Biochemist: The target is a DUF7024 domain-containing protein from Mesorhizobium sp.: MALADEPEKFVRLTGFGAVESWGVWTDGELAMVEFEIAYGPAPTSLRLVLEPFLHAHRSEVAAELFINGTSIERRLFAARQDWKVALPPGSLLARHLTIGLRIENPASPRQLGLSSDERRLGLGLRLIELGG

The starting nanobody, numbered sequentially along its chain, is: EVQLVESGGGLVQAGESLRLSCAASGSISRFYAPGWYRQPPGKQREGVAAIASSGVPFYAESVKGRFAISKANAKNTVYLQMNSLRPEDTAVYYCKVGDDENPYWGQGTQVTVSS

Structural biologist: Every structure and binding effect here is computed, not measured.

Biochemist: Gain, loss or no change from the binder substitutions Tyr59Phe and Asp100Ser?

Structural biologist: In CDR2, Tyr59 hydrogen-bonds through its backbone to target Arg102, while Asp100 in CDR3 bonds to the target backbone from Leu13 to Phe16. No change is predicted, so the parent sequence stays. Phe59 keeps the backbone bond and Ser100 keeps most of its polar partners, which may explain the tolerance.

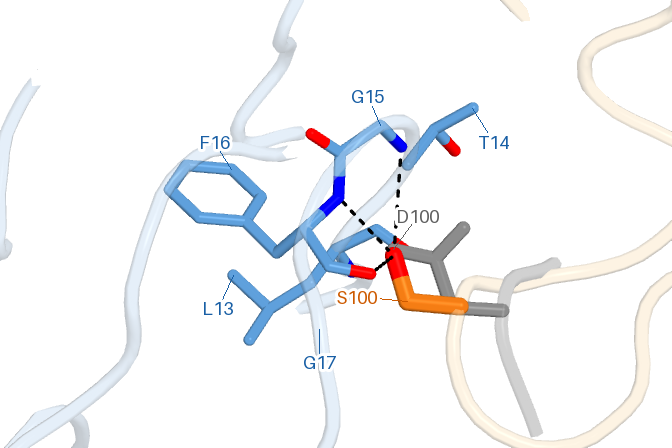
Asp100Ser, with the old side chain gray, the new one orange and target residues Leu13 to Gly17 blue. Each close-up shows one of several predicted models, with close polar atoms joined by dashes; a bond that most other predictions lack is treated as absent in the text.

Biochemist: Would ordering Ala52Val with Tyr59Trp give me a better binder?

Structural biologist: Ala52, in CDR2, rests against target Glu34, and Tyr59 bonds to target Arg102. No, a far worse one is predicted. This mutant has no reliable modelled placement, so crowding by the larger side chains is only a guess.

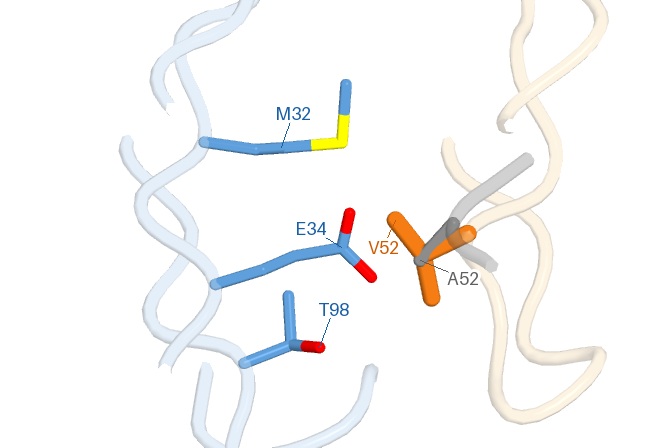
Ala52Val beside target Met32, Glu34 and Thr98.

Biochemist: Does Tyr32Gly with Phe58Ser favour or disfavour binding?

Structural biologist: Tyr32, in CDR1, leans on target Arg12, and Phe58, in CDR2, covers a target patch including Met32, Phe66 and Gly100. The pair is predicted to disfavour binding. Both new residues only graze the target. Lost hydrophobic packing at 58 is a plausible cause, though it is not isolated.

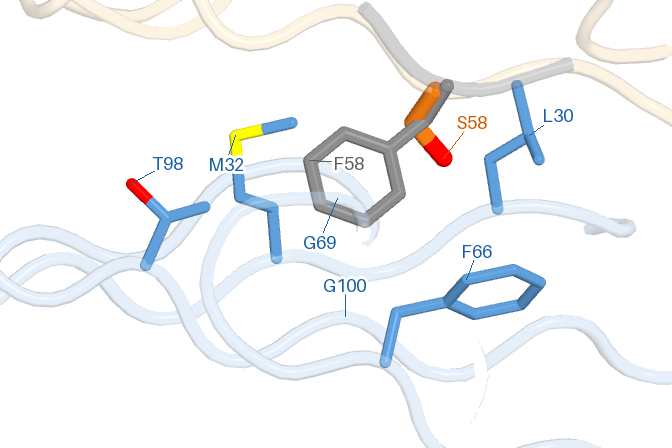
Phe58Ser with target Leu30, Met32, Phe66 and Gly100.

Biochemist: Is Ala33Gly enhancing, neutral or detrimental for affinity?

Structural biologist: Ala33, in CDR1, lightly touches target Thr14 and Glu34. Neutral, by prediction. Gly33 still brushes Thr14, and although binder Asp100 loses its bond to that residue, the methyl group seems to contribute little.

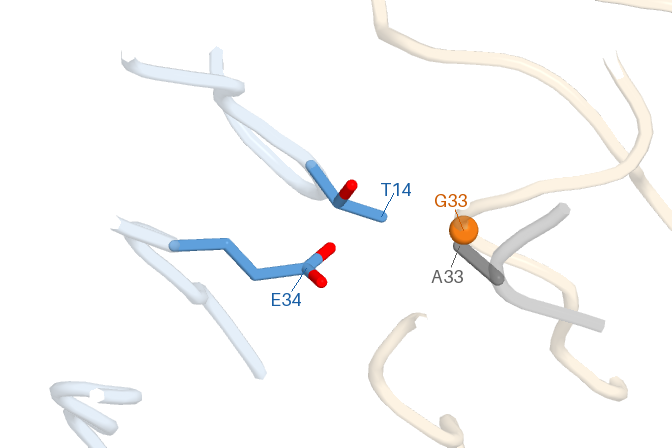
Ala33Gly near target Thr14 and Glu34.

Biochemist: Gain, loss or no change from Asp99Lys?

Structural biologist: Asp99, in CDR3, skims target Arg12, Leu13 and Thr14. A predicted loss. Lysine finds no lasting contact, and binder Asp100 loses its bonds to target Leu13 and Thr14. A positive charge near target Arg12 may unsettle the loop.

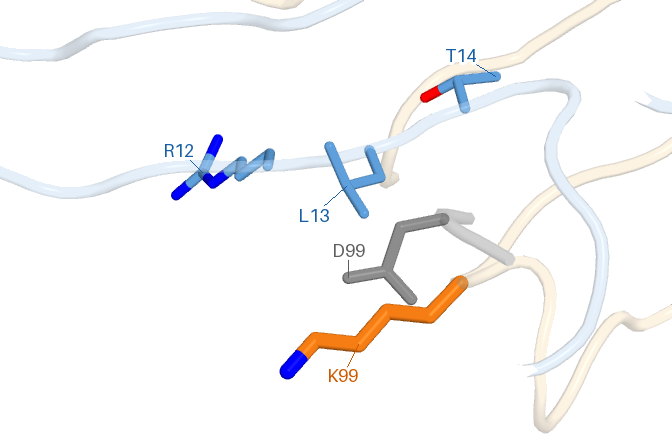
Asp99Lys with target Arg12, Leu13 and Thr14.

Biochemist: Would Asp100Asn give me a better binder than I have now?

Structural biologist: Asp100 lies along the target backbone from Leu13 to Phe16. Yes, a better binder is predicted, and it becomes the parent sequence. Asn100 bonds to the backbone of target Gly15, Phe16 and Gly17. An amide can donate as well as accept hydrogen bonds, which probably suits this loop.

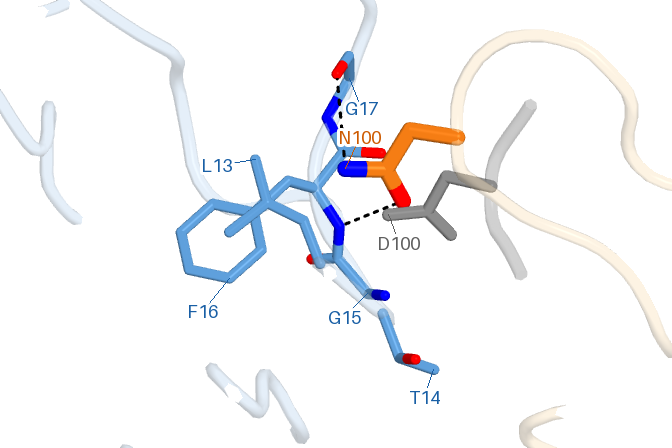
Asp100Asn alongside target Leu13 to Gly17.

Biochemist: Does Tyr32Gly alone favour or disfavour binding?

Structural biologist: The tyrosine lies against target Arg12. Its removal favours predicted binding, so the substitution is kept. Gly32 only brushes target Arg12 and Thr14, which does not explain the gain. The result does point to Phe58Ser as the likely liability in the earlier pair.

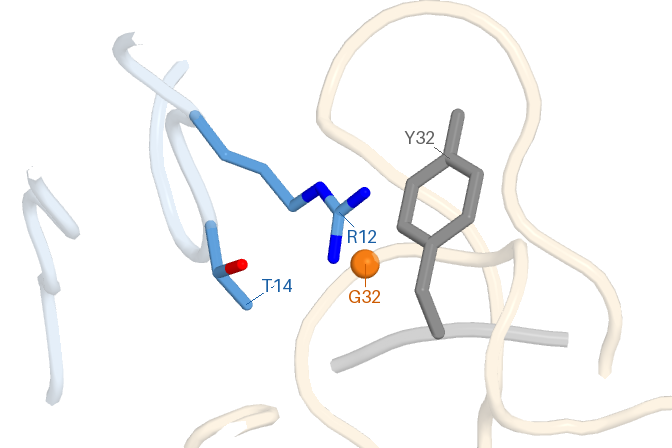
Tyr32Gly near target Arg12 and Thr14.

Biochemist: How would you classify Tyr59Ile: enhancing, neutral or detrimental?

Structural biologist: Tyr59 holds target Arg102 through its main chain. The predicted effect is neutral. Ile59 makes the same bond, as phenylalanine does, so the aromatic ring appears dispensable.

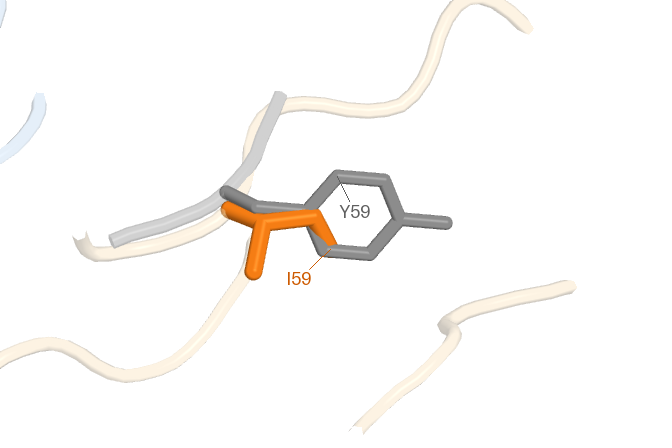
Tyr59Ile, with no target residue close enough to draw.

Biochemist: Gain, loss or no change from Gly32Arg plus Val56Phe?

Structural biologist: Gly32 grazes target Arg12 and Thr14, and Val56, in CDR2, sits against target Asn68 and Thr98. A large predicted loss. Arg32 puts a positive charge beside target Arg12, while Phe56 meets target Asn68, Gly69 and Leu93. Binder contacts with target Glu34, His96 and Arg120 are lost, though others form. Repulsion, bulk or both could be responsible.

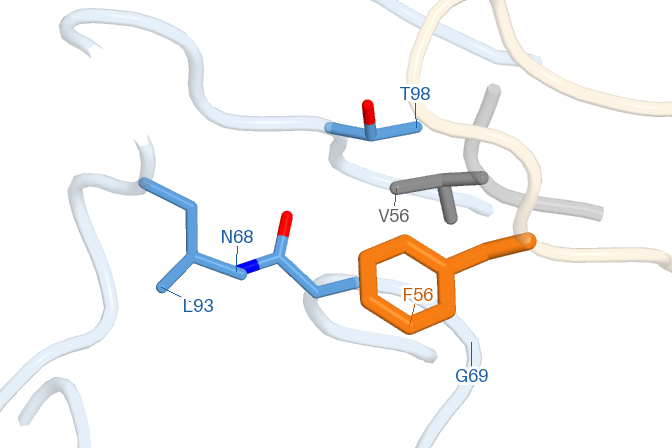
Val56Phe with target Asn68, Gly69, Leu93 and Thr98.

Biochemist: Would ordering Ala50Ser with Val56Ser improve my binder?

Structural biologist: Ala50, in CDR2, just reaches target Leu30 and Met32, and Val56 contacts target Asn68 and Thr98. No, expect a far worse binder. Ser50 remains in light contact, and Ser56 trades packing for a bond to the Asn68 backbone. Hydroxyls may be poor replacements for nonpolar surface at either site.

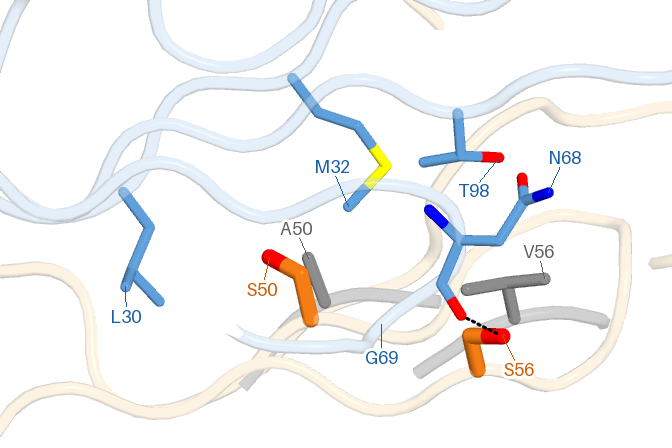
Val56Ser and Ala50Ser with target Leu30, Met32, Asn68 and Thr98.

Biochemist: Comment on whether Ala50Val with Asp99Phe favours binding.

Structural biologist: Ala50 makes only slight contact with target Leu30 and Met32, as Asp99 does with target Leu13. The pair favours modelled binding and joins the parent sequence. Val50 and binder Ala52 now press on target Met32, and Phe99 on target Arg12. Fuller packing probably helps, but neither substitution can take sole credit.

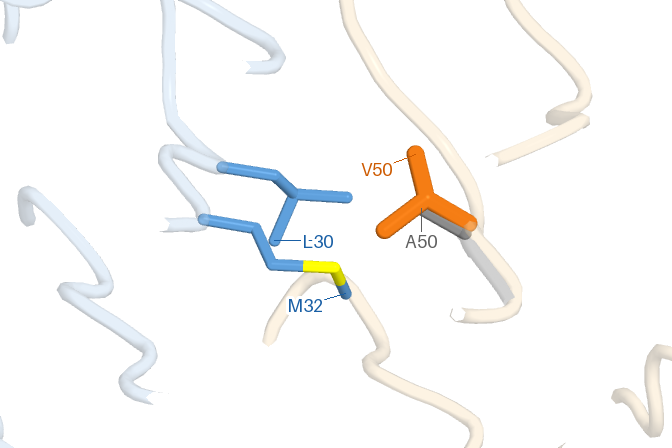
Ala50Val beside target Leu30 and Met32.

Biochemist: Is Ala33Asn with Phe58Trp enhancing, neutral or detrimental?

Structural biologist: Ala33 now rests on target Thr14, and Phe58 on the patch around target Leu30, Met32 and Phe66. Strongly detrimental, by prediction. Asn33 bonds to target Thr14 and Glu34, and Trp58 stays on the patch, but binder Ala52 and Ser54 lose their packing against target Glu34 and His96. Either larger residue might displace CDR2.

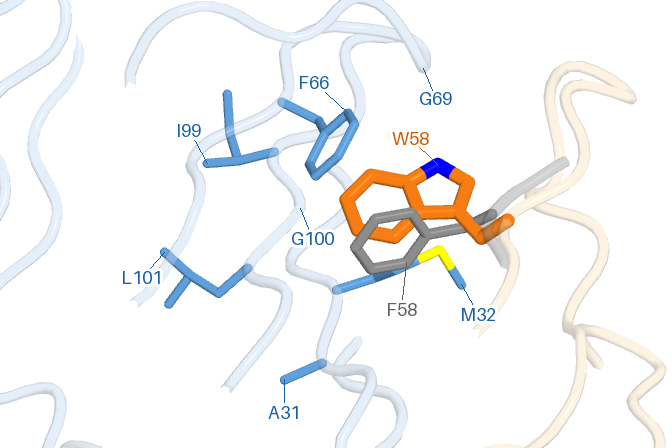
Phe58Trp with target Met32, Phe66, Gly100 and Leu101.

Biochemist: Gain, loss or no change from Glu101Gly?

Structural biologist: Glu101, in CDR3, only grazes target Val19. A loss is predicted. Gly101 has no persistent contact, and binder Asn100 loses its hold on target Phe16. Glycine's flexibility may loosen its neighbour.

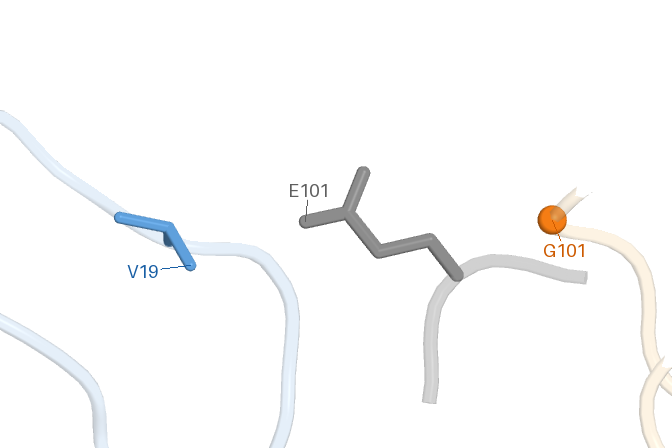
Glu101Gly near target Val19.

Biochemist: Would Phe99Tyr give me a better binder?

Structural biologist: Phe99 lies against target Arg12. No, an equivalent binder is predicted, so phenylalanine stays. Tyrosine packs against the same arginine, and its hydroxyl apparently adds little.

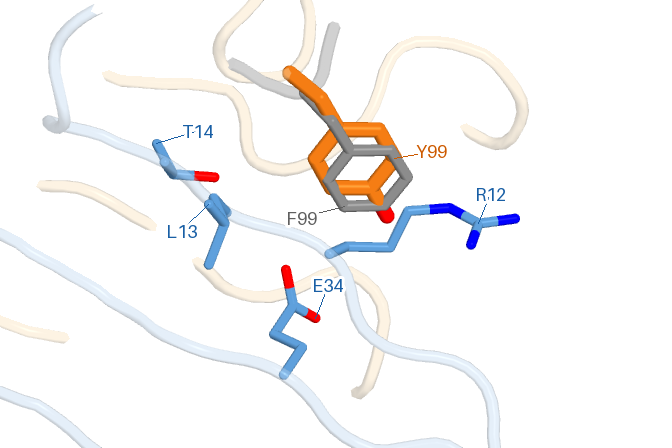
Phe99Tyr with target Arg12, Leu13, Thr14 and Glu34.

Biochemist: Does Phe58Tyr favour or disfavour binding?

Structural biologist: Phe58 contacts target Leu30, Met32, Phe66 and Gly100 to Arg102. The substitution is predicted to disfavour binding. Tyr58 bonds to the backbone of target Gly69 and leaves Leu30, Leu101 and Arg102, while binder Ala52 and Ser54 lose packing. Accommodating the hydroxyl seems to cost more than its bond returns.

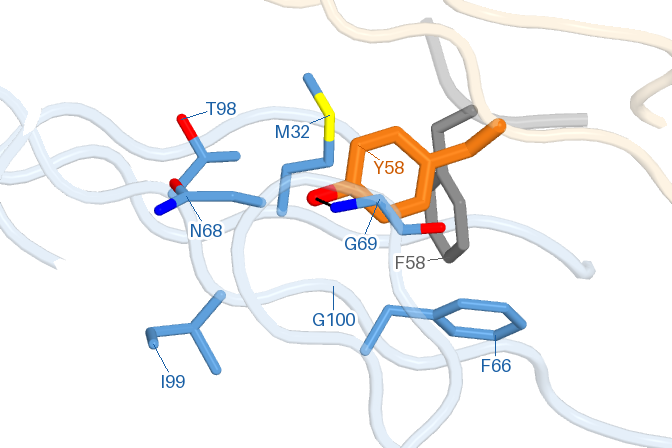
Phe58Tyr with target Met32, Phe66, Gly69 and Thr98.

Biochemist: Classify Ala52Gly: enhancing, neutral or detrimental?

Structural biologist: Ala52 sits against target Met32 and Glu34. Neutral in the predictions, so alanine stays. Gly52 only skims both, suggesting that this methyl's packing is not essential.

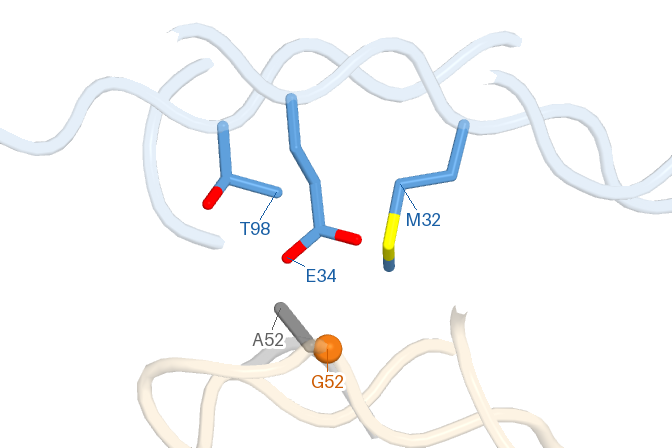
Ala52Gly near target Met32, Glu34 and Thr98.

Biochemist: Gain, loss or no change from Phe58Leu with Phe99Leu?

Structural biologist: Phe58 covers the patch around target Phe66, and Phe99 meets target Arg12. A predicted gain, and both are kept. Leu58 fits against target Leu30, Phe66 and Gly100, binder Val50 gains packing on Leu30, and Leu99 has no stable contact. A smaller residue at 58 may let CDR2 settle better, though the two effects are not separated.

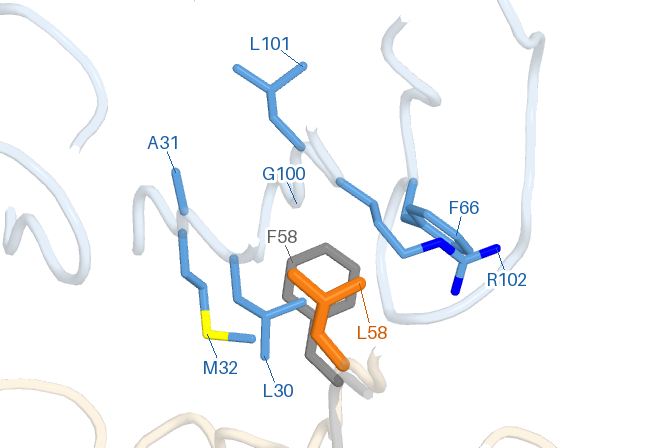
Phe58Leu with target Leu30, Met32, Phe66 and Gly100.

Biochemist: Would ordering Leu58Val with Tyr59His give me a better binder?

Structural biologist: Leu58 touches target Leu30, Phe66 and Gly100, and Tyr59 bonds to target Arg102. No, this mutant is predicted to be far worse. His59 keeps the backbone bond, while Val58 contacts target Met32 and Phe66 but loses Leu30 and Gly100. Valine may be too short, though histidine could contribute.

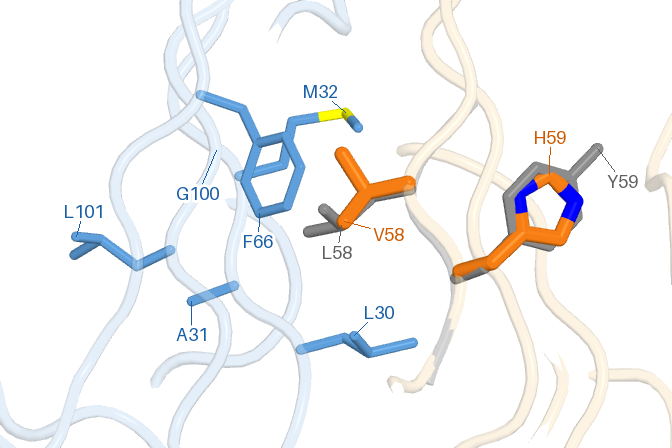
Leu58Val and Tyr59His with target Leu30, Met32, Phe66 and Gly100.

Biochemist: Which design is best overall?

Structural biologist: The one carrying Tyr32Gly, Ala50Val, Phe58Leu, Asp99Leu and Asp100Asn, predicted to bind far better than the start: EVQLVESGGGLVQAGESLRLSCAASGSISRFGAPGWYRQPPGKQREGVAVIASSGVPLYAESVKGRFAISKANAKNTVYLQMNSLRPEDTAVYYCKVGLNENPYWGQGTQVTVSS

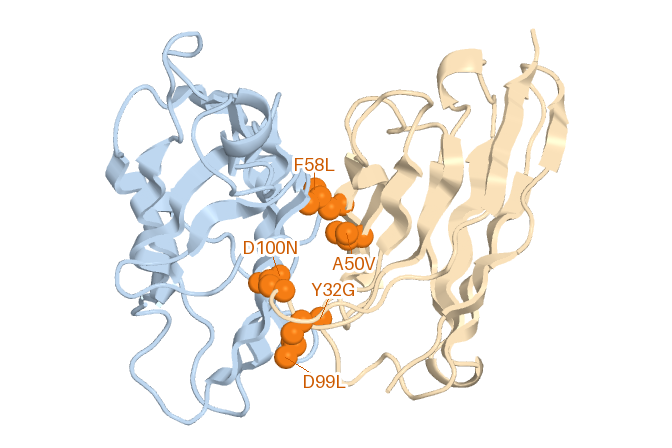
The final complex, with the target pale blue, the binder pale orange and side chains that differ from the start as orange spheres.

Biochemist: What does this target want from a binder?

Structural biologist: The predictions favour medium-sized hydrophobic side chains in CDR2: binder Val50 and Leu58 over target Leu30, Met32 and Phe66, with binder Val56 against target Asn68 and Thr98. Much of that evidence comes from paired substitutions. In CDR3, they favour Asn100 bonding to the backbone of target Gly15 and Phe16, with glutamate rather than glycine at binder position 101.

Elsewhere on the binder, glycine is preferred at 32, and alanine or glycine serves at 33 and 52. Position 59 bonds through its backbone and tolerates phenylalanine or isoleucine. Ser53 hydrogen-bonds to target Glu34 and binder Glu61 forms a salt bridge with target Arg102, though neither is varied.

The predictions argue against tyrosine at binder position 58 and lysine at 99. Less certainly, they discourage arginine at 32, serine at 50 or 56, extra bulk at 33, 52 or 56, and serine, valine or tryptophan at 58. Across the hydrophobic patch, they favour keeping snug packing over trading it for a new hydrogen bond.